Substitutions in a nanobody against a bacterial YCII-related domain-containing protein

The target, a YCII-related domain-containing protein: MSEYLLFMHTDAAGDDETDSAEWDVYLDKLKASGCLRGGSEIAGGVCLNKSSPRRPLSESVSAYIRIEANDLEHARELVAGNPVFENGGTVEIIALSKS

The starting nanobody: DVQLVESGGGSVQAGGSLRLSCAASGRTEFIGAMAWFRQAPGKEREFVVAIRRADGSTSYADSVKGRFTISVDNAKDTVYLQMNSLKPEDTAVYYCAARYFGYRNPNNYSYWGLGTQVTVSS

In silico complex, binder last:
Amino acid sequence: MSEYLLFMHTDAAGDDETDSAEWDVYLDKLKASGCLRGGSEIAGGVCLNKSSPRRPLSESVSAYIRIEANDLEHARELVAGNPVFENGGTVEIIALSKS
Amino acid sequence: DVQLVESGGGSVQAGGSLRLSCAASGRTEFIGAMAWFRQAPGKEREFVVAIRRADGSTSYADSVKGRFTISVDNAKDTVYLQMNSLKPEDTAVYYCAARYFGYRNPNNYSYWGLGTQVTVSS
């Protein structure tokens, strides 16, 4: 199995009030599948460069989830039910290198 | 699911202090934020303070700024509310609340304690 990052973008449409139930169901489902390894909301940050002016931080990502999956197709399947994805937003899947 | 248990409520004279505690158990690894709300008789439940796990940032209702302080012991999954300079208007049932990370509306909370009574007499 390999690790993947899911980045939740801020472009989802829909009603904020129903979102919490969908998130609870999704995270419980991922935990029950044995594929969840971690996650957090993203509170912001800074970009540093030793020699150049600072670049702005990407503003499009609000949270990440770390998963293990057999391959990218399996990782794609694990996006089903994700509230960002299900409400028309973007979930970015990033493969992490094996050591 | 998360279970939340409050303690530390009681009666105090105006100008006094109390410290509330809230211990979380269950799926505490999913917690993105914890908060205190309060509800006085005949009023709607109102936000008091929250602390975000990701960066420790806090948000206070204007009515308690400078008097109340939230803190967290992540090793014990416990948050504390230090309440100083208490006023009769602070009399309420105080509820601990928690939410998972990832919510689009970070002010929504899904998990609630049963509450602890705080009474401030003049």
């Amino acid at each position: 199995m390999s690790e993947y990052l899911l980045f939740m973008h801020t472009d989802a449409a829909g009603d904020d009030e129903t979102d919490s139930a969908e998130w609870d169901v999704y995270l419980d489902k991922l935990k029950a599948s044995g594929c969840l390894r971690g996650g957090s909301e993203i509170a912001g940050g800074v970009c540093l460069n030793k020699s150049s002016p600072r670049r702005p931080l990407s503003e499009s990502v609000s949270a990440y989830i770390r998963i293990e999956a057999n391959d990218l197709e399996h990782a794609r399947e694990l996006v089903a039910g994700n509230p960002v994805f299900e409400n028309g937003g973007t979930v970015e899947i990033i493969a992490l290198s094996k050591s | 699911d998360v279970q939340l248990v409050e303690s530390g409520g009681g009666s105090v004279q105006a100008g006094g202090s109390l410290r509330l505690s809230c211990a979380a158990s269950g799926r505490t690894e999913f917690i993105g934020a914890m908060a205190w709300f309060r509800q006085a008789p005949g009023k709607e439940r109102e936000f008091v303070v929250a602390i975000r796990r990701a960066d420790g940032s806090t948000s206070y209702a204007d009515s308690v700024k400078g008097r109340f302080t939230i803190s967290v012991d992540n090793a014990k999954d416990t948050v504390y509310l230090q309440m100083n300079s208490l006023k009769p208007e602070d009399t309420a049932v105080y509820y601990c609340a928690a939410r998972y990370f990832g919510y689009r509306n970070p002010n929504n909370y899904s998990y609630w304690g049963l509450g602890t009574q705080v009474t401030v007499s003049s």

The target site spans an acidic loop around Asp16 and Asp19, a helix bearing Ser20, Trp23, Asp24 and Leu27, and strands carrying Glu41 and Ile65. Numbering is sequential along each chain, with no antibody scheme, and every substitution is in the binder. All structures and effects on binding here are computed, not measured.

Design 1. Q: In CDR3, binder Tyr103 lies against target Ser20 and Trp23 and hydrogen-bonds to Asp24. Is predicted binding lower or higher after p.Tyr103Gln? A: Lower, so the starting nanobody remains the current lead. Glutamine rests against target Asp19 instead, which in this setting probably does not repay the lost ring packing and hydrogen bond.

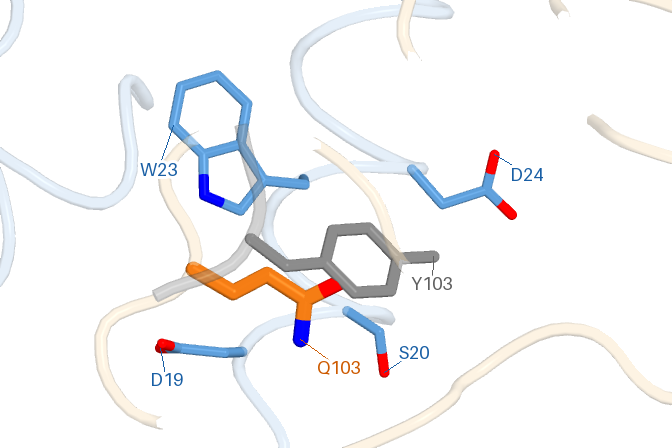
The p.Tyr103Gln substitution, with the old side chain gray, the new one orange, and target Asp19, Ser20, Trp23 and Asp24 blue. Only one of the repeated predictions is pictured each time, with dashes for its possible hydrogen bonds; the text follows the consensus of the predictions, so the two can differ.

Design 2. Q: In CDR2, binder Arg52 forms a salt bridge with target Glu41, and both it and binder Asp55 touch target Ala43. What do p.Arg52Lys and p.Asp55Ser do to predicted affinity? A: They reduce it, and neither is kept. Lysine finds no lasting partner, and serine only grazes target Ala43. Positive charge alone may not replace arginine's reach, though either substitution could be responsible.

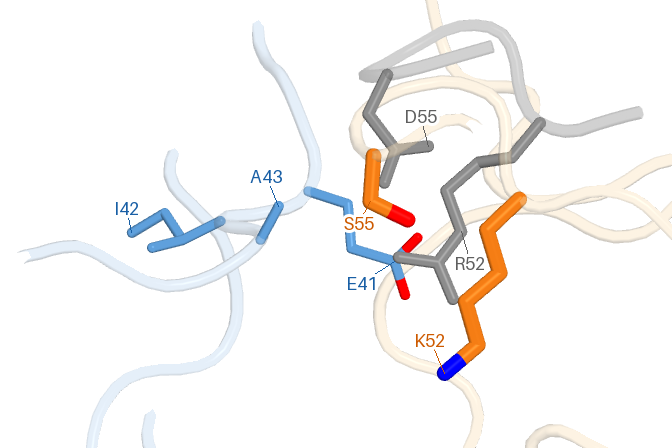
p.Arg52Lys and p.Asp55Ser, with target Glu41, Ile42 and Ala43.

Design 3. Q: Binder Gly102 hydrogen-bonds through its backbone to target Trp23, while binder Tyr103 meets target Ser20, Trp23 and Asp24. Would you expect p.Gly102Leu with p.Tyr103Gln to destabilise the complex? A: No, it is predicted to be stabilised, and this becomes the current lead. Leucine keeps the backbone bond and nestles against target Trp23 and Ile65. Glutamine touches target Asp19 and hydrogen-bonds to Ser20. Only leucine distinguishes this from design 1, so covering that hydrophobic patch likely drives the gain.

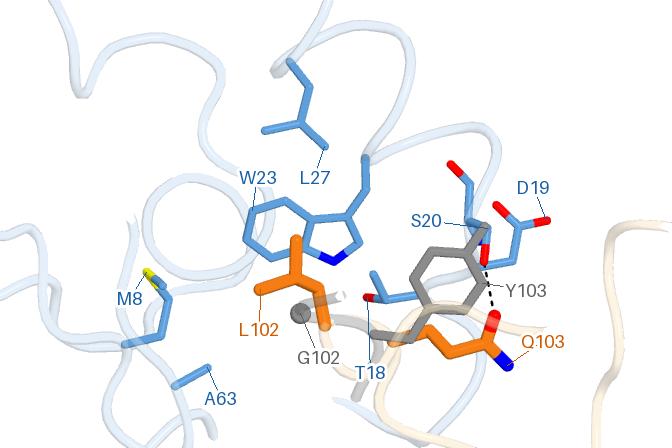
p.Gly102Leu and p.Tyr103Gln, with target Met8, Asp19, Ser20 and Trp23.

Design 4. Q: Binder Leu102 covers target Trp23 and Ile65, while binder Pro106 has no regular target partner. Is modelled binding lower or higher after p.Leu102Gly and p.Pro106Val? A: Much lower, and the current lead stands. Glycine merely brushes target Trp23, Ser62 and Ala63, and valine gains no contact. Losing leucine's packing and the backbone bond to target Trp23 is the likeliest cause, though the pair is tested together.

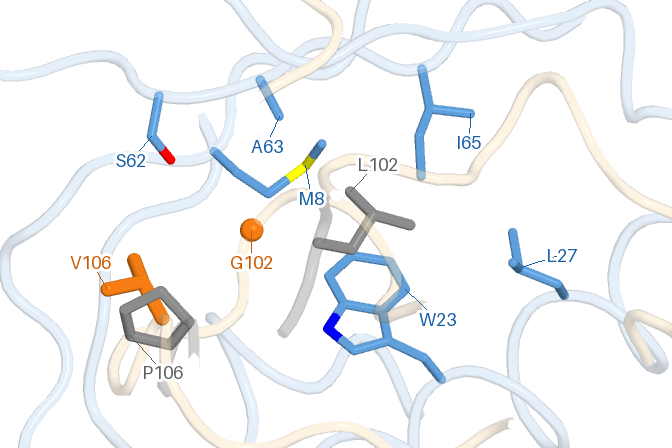
p.Leu102Gly and p.Pro106Val, with target Trp23, Ser62, Ala63 and Ile65.

Design 5. Q: In the current lead, CDR1 Arg27 forms salt bridges with target Asp24 and Asp28 and touches Leu27. Binder Phe101 lies over target Ser40, Glu41 and Ala63. What do p.Arg27Tyr and p.Phe101Ile do to computed affinity? A: They lower it, and both are dropped. Tyrosine contacts target Leu27, Lys31 and Leu36 and hydrogen-bonds to Asp28, while isoleucine meets target Trp23 and Glu41. The cost may lie in lost charge pairing, the loss of a flat ring over the strands, or both.

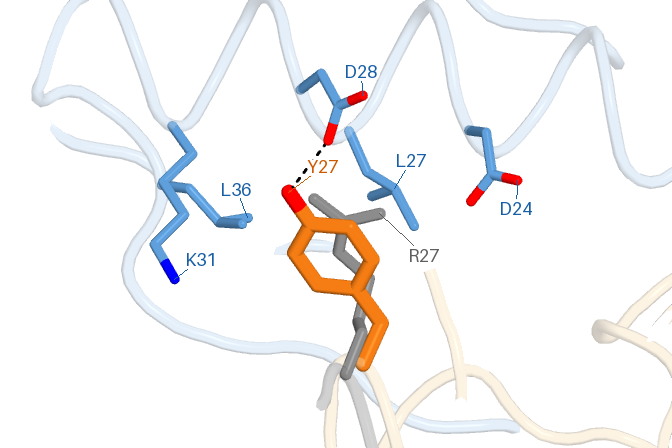
p.Arg27Tyr, with target Asp24, Leu27, Asp28, Lys31 and Leu36.

Design 6. Q: Binder Arg52 still pairs with target Glu41. Would you expect p.Arg52His to destabilise the complex? A: Yes, the modelled complex is less stable, so arginine stays. Histidine, shorter and mostly uncharged, holds no consistent contact. As with lysine, the missing salt bridge is a plausible reason.

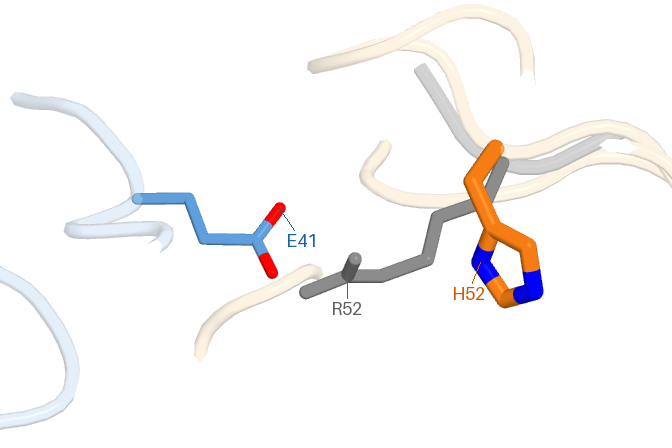
p.Arg52His, with target Glu41.

Design 7. Q: Binder Leu102 sits against target Trp23 and Ile65, and binder Asn105 against target Asp16. Is predicted binding lower or higher after p.Leu102Pro and p.Asn105Arg? A: Far lower, and neither is kept. Arginine gains a salt bridge with target Glu17. Proline still touches target Trp23 but loses the backbone bond to it and the Ile65 contact. Proline's constrained backbone may suit this spot poorly, although its effect is not isolated.

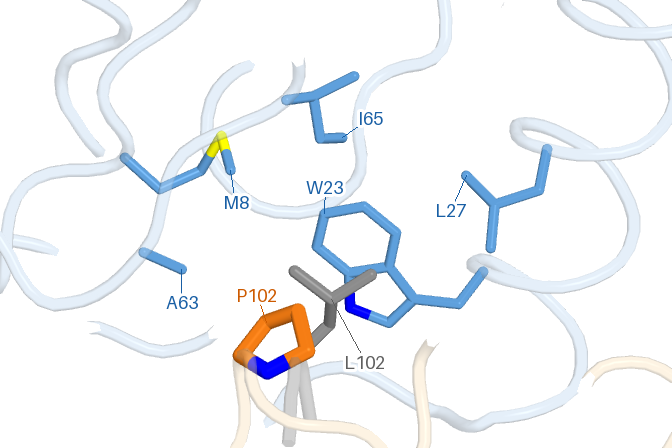
p.Leu102Pro, with target Met8, Trp23, Leu27, Ala63 and Ile65.

Design 8. Q: Binder Arg27 pairs with target Asp24 and Asp28, while binder Arg99 only skims target Ser20. What do p.Arg27Lys and p.Arg99Asn do to predicted affinity? A: They reduce it greatly, so both arginines stay. This nanobody cannot be placed reliably on the target, so contacts cannot explain the result or assign it to either substitution.

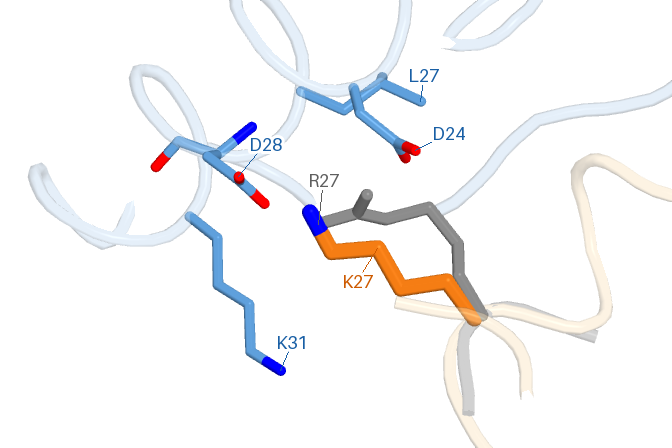
p.Arg27Lys laid onto the earlier design's pose, with target Asp24, Leu27, Asp28 and Lys31.

Design 9. Q: Binder Pro106, in CDR3, makes no lasting contact with the target. Would you expect p.Pro106Val alone to destabilise the complex? A: No, it is predicted to be stabilised, and valine joins the current lead. Valine has no regular partner either, so contacts do not explain the gain; perhaps the loop settles more easily without proline. This points to glycine as the liability in design 4.

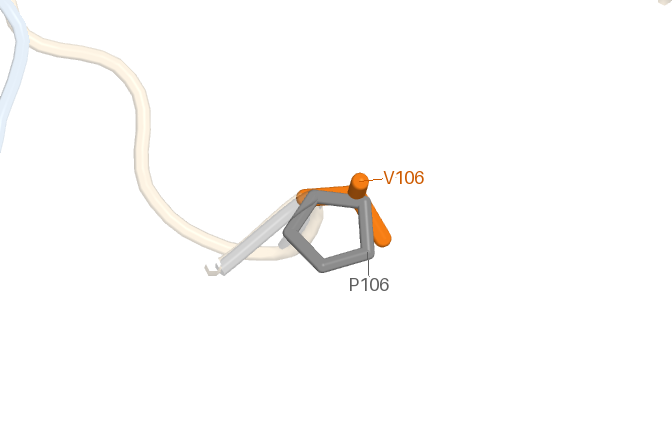
p.Pro106Val, with no target residue near enough to draw.

Design 10. Q: Binder Gln103 touches target Asp19 and hydrogen-bonds to the backbone and side chain of Ser20. Is computed binding lower or higher after p.Gln103Tyr? A: Much lower, so glutamine stays. Tyrosine regains its contacts with target Ser20, Trp23 and Asp24, but binder Arg27 loses its bridge to target Asp24, and binder Tyr100 its bond to target Ser20. Given design 1, the preference seems to depend on context: tyrosine beside glycine, glutamine beside the bulkier leucine.

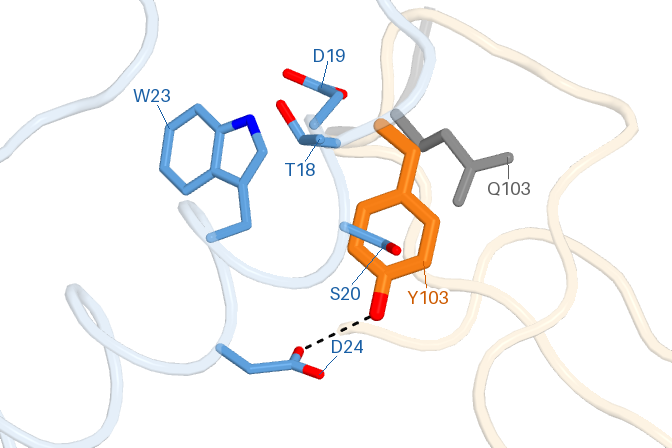
p.Gln103Tyr, with target Asp19, Ser20, Trp23 and Asp24.

Design 11. Q: Binder Tyr100 lies along target Ser20, Trp23, Asp24 and Leu27, hydrogen-bonding to Asp24 and, through its backbone, to Ser20. What does p.Tyr100Arg do to modelled affinity? A: It reduces it sharply and is discarded. Arginine contacts target Asp19, Ser20 and Trp23, but the nanobody shifts, breaking the bonds from binder Arg52 to target Glu41 and from binder Leu102 to target Trp23. Even near acidic residues, a flexible positive chain apparently cannot replace this ring.

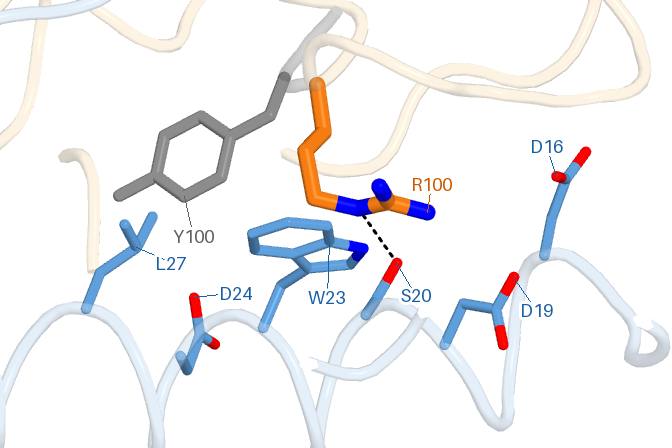
p.Tyr100Arg, with target Asp19, Ser20, Trp23, Asp24 and Leu27.

Design 12. Q: Binder Ser110 touches target Ser20 and hydrogen-bonds to its backbone. Would you expect p.Ser110Asp to destabilise the complex? A: Yes, predicted stability falls, and serine stays. Aspartate bonds to the side chain of target Ser20 instead, while binder Tyr100 and Gln103 lose some contacts. An added negative charge probably sits poorly near this acidic surface.

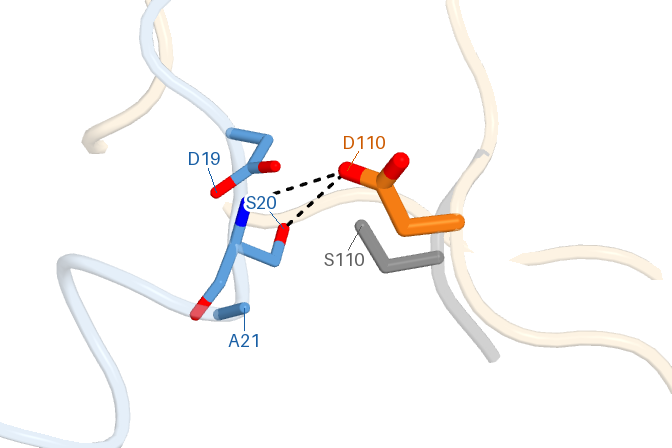
p.Ser110Asp, with target Asp19, Ser20 and Ala21.

Design 13. Q: Binder Tyr100 spans the target helix from Ser20 to Leu27. Is predicted binding lower or higher after p.Tyr100Ser? A: Far lower, and the current lead stands. Serine keeps no dependable contact, and binder Gln103 loses its hydrogen bonds to target Ser20. A hydroxyl without the ring presumably lacks the reach and surface needed here.

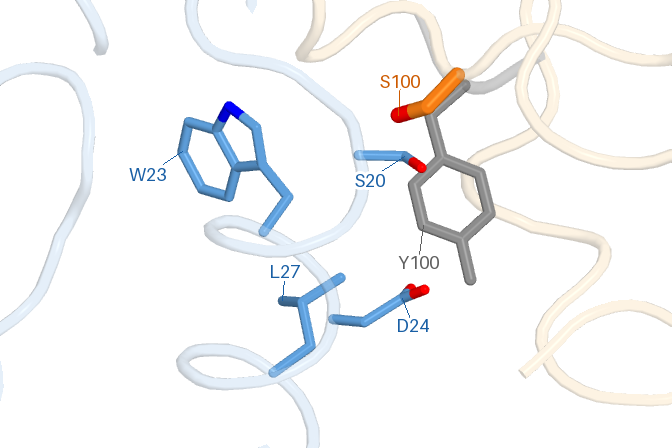
p.Tyr100Ser, with target Ser20, Trp23, Asp24 and Leu27.

Design 14. Q: Binder Arg99 grazes target Ser20, while binder Gln103 bonds to that serine and touches target Asp19. What do p.Arg99Gln and p.Gln103Tyr do to computed affinity? A: They cut it greatly, and both are dropped. The new glutamine has no settled partner. Tyrosine rests on target Ser20 and Trp23 without hydrogen-bonding, and binder Leu102 loses target Ile65. Design 10 suggests that tyrosine could suffice for the loss, leaving the other substitution's share unknown.

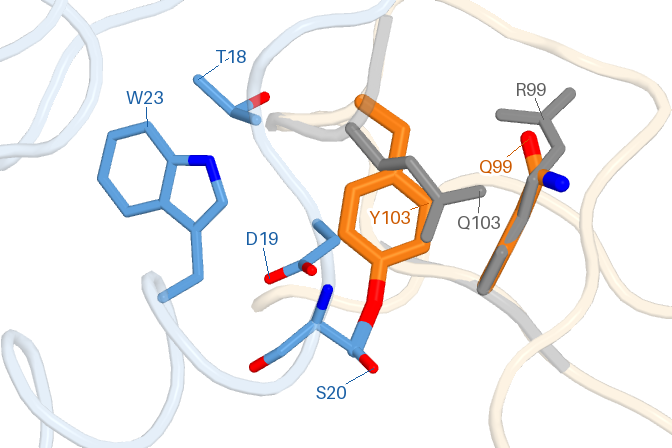
p.Arg99Gln and p.Gln103Tyr, with target Thr18, Asp19, Ser20 and Trp23.

Design 15. Q: Binder Tyr111 leans on target Ser20 and hydrogen-bonds to its backbone and to Asp24. Would you expect p.Tyr111Asn to destabilise the complex? A: Yes, a large loss of stability is predicted, so tyrosine stays. Asparagine scarcely reaches target Ser20, and binder Tyr100 and Gln103 also lose bonding there. It is probably too short to link successive turns of the helix.

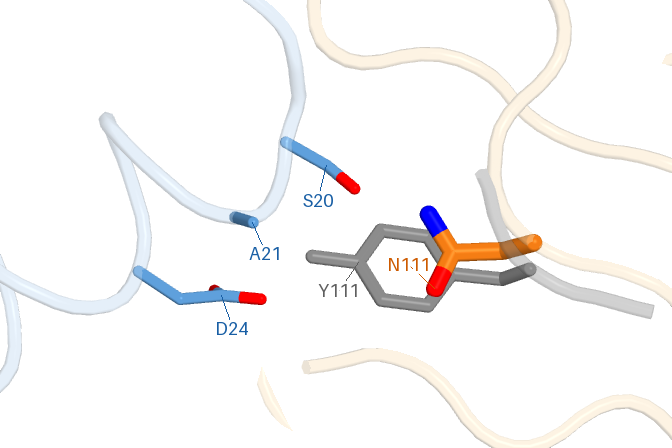
p.Tyr111Asn, with target Ser20, Ala21 and Asp24.

Design 16. Q: Binder Tyr100 combines packing against target Trp23 and Leu27 with hydrogen bonds to Ser20 and Asp24. Is modelled binding lower or higher after p.Tyr100Asn? A: Much lower, and it is not kept. Asparagine only brushes target Trp23, and binder Gln103 again loses its bonds to target Ser20. Together with arginine and serine, this suggests that polar groups cannot stand in for the aromatic ring.

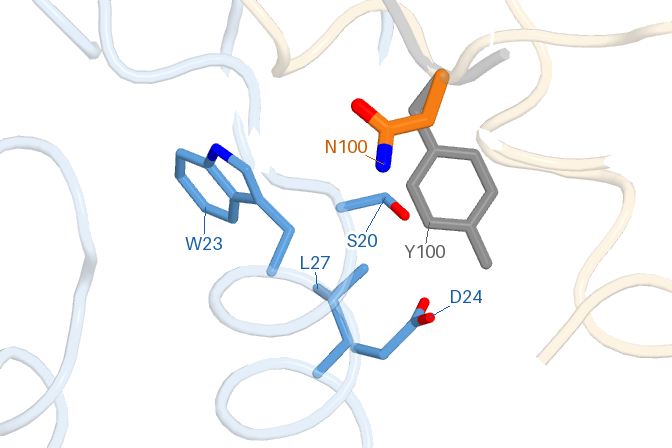
p.Tyr100Asn, with target Ser20, Trp23, Asp24 and Leu27.

Design 17. Q: Binder Gln103 engages target Asp19 and Ser20, and binder Arg104 lies against target Thr10 and Asp16. What do p.Gln103Gly and p.Arg104Thr do to predicted affinity? A: They reduce it, and neither is kept. Glycine hardly meets target Thr18 and Trp23, while threonine and binder Asn105 form new hydrogen bonds with the target loop around Thr18. These apparently do not offset the lost contacts, though the two substitutions cannot be separated.

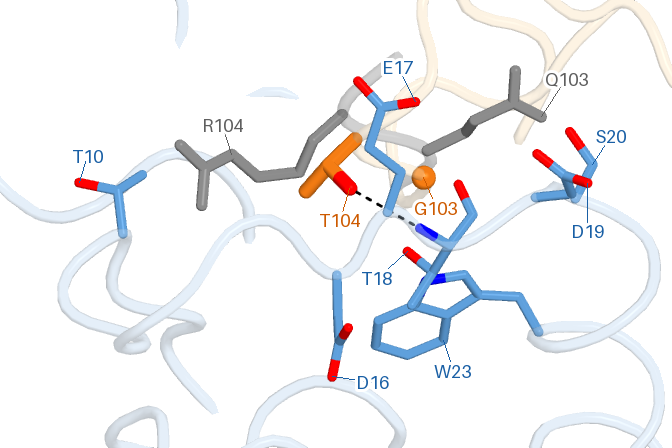
p.Gln103Gly and p.Arg104Thr, with target Thr10, Asp16, Thr18, Asp19 and Ser20.

The best overall is design 9, carrying p.Gly102Leu, p.Tyr103Gln and p.Pro106Val. It is predicted to bind far better than the starting nanobody, with a confidently modelled interface.

Its sequence: DVQLVESGGGSVQAGGSLRLSCAASGRTEFIGAMAWFRQAPGKEREFVVAIRRADGSTSYADSVKGRFTISVDNAKDTVYLQMNSLKPEDTAVYYCAARYFLQRNVNNYSYWGLGTQVTVSS

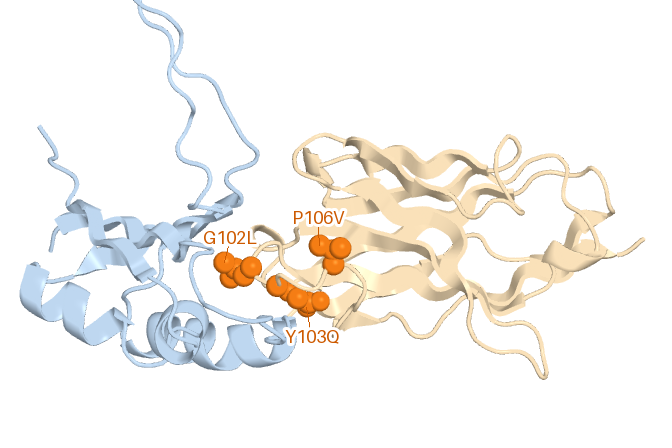
The whole final complex, with the target pale blue, the binder pale orange and the side chains that differ from the start as orange spheres.

What does this target want from a binder? The predictions favour a CDR3 that grips the target helix. Binder positions 100 and 111 want tyrosines, which combine packing with hydrogen bonds to target Ser20 and Asp24. Binder position 102 favours hydrophobic leucine against target Trp23 and Ile65 and, with that in place, position 103 favours glutamine bonding to target Ser20. In the same loop, small neutral serine is preferred to aspartate at 110, and valine to proline at 106, the latter for reasons the contacts do not show.

Around this core, the predictions favour binder Arg52 paired with target Glu41. Keeping binder Arg27 by target Asp24 and Asp28, and binder Phe101 over the strands, also looks prudent, although that evidence comes only from paired substitutions. The predictions argue against small polar residues at binder positions 100 and 111, arginine at 100, histidine at 52, tyrosine at 103 beside Leu102 and, less directly, glycine or proline at 102.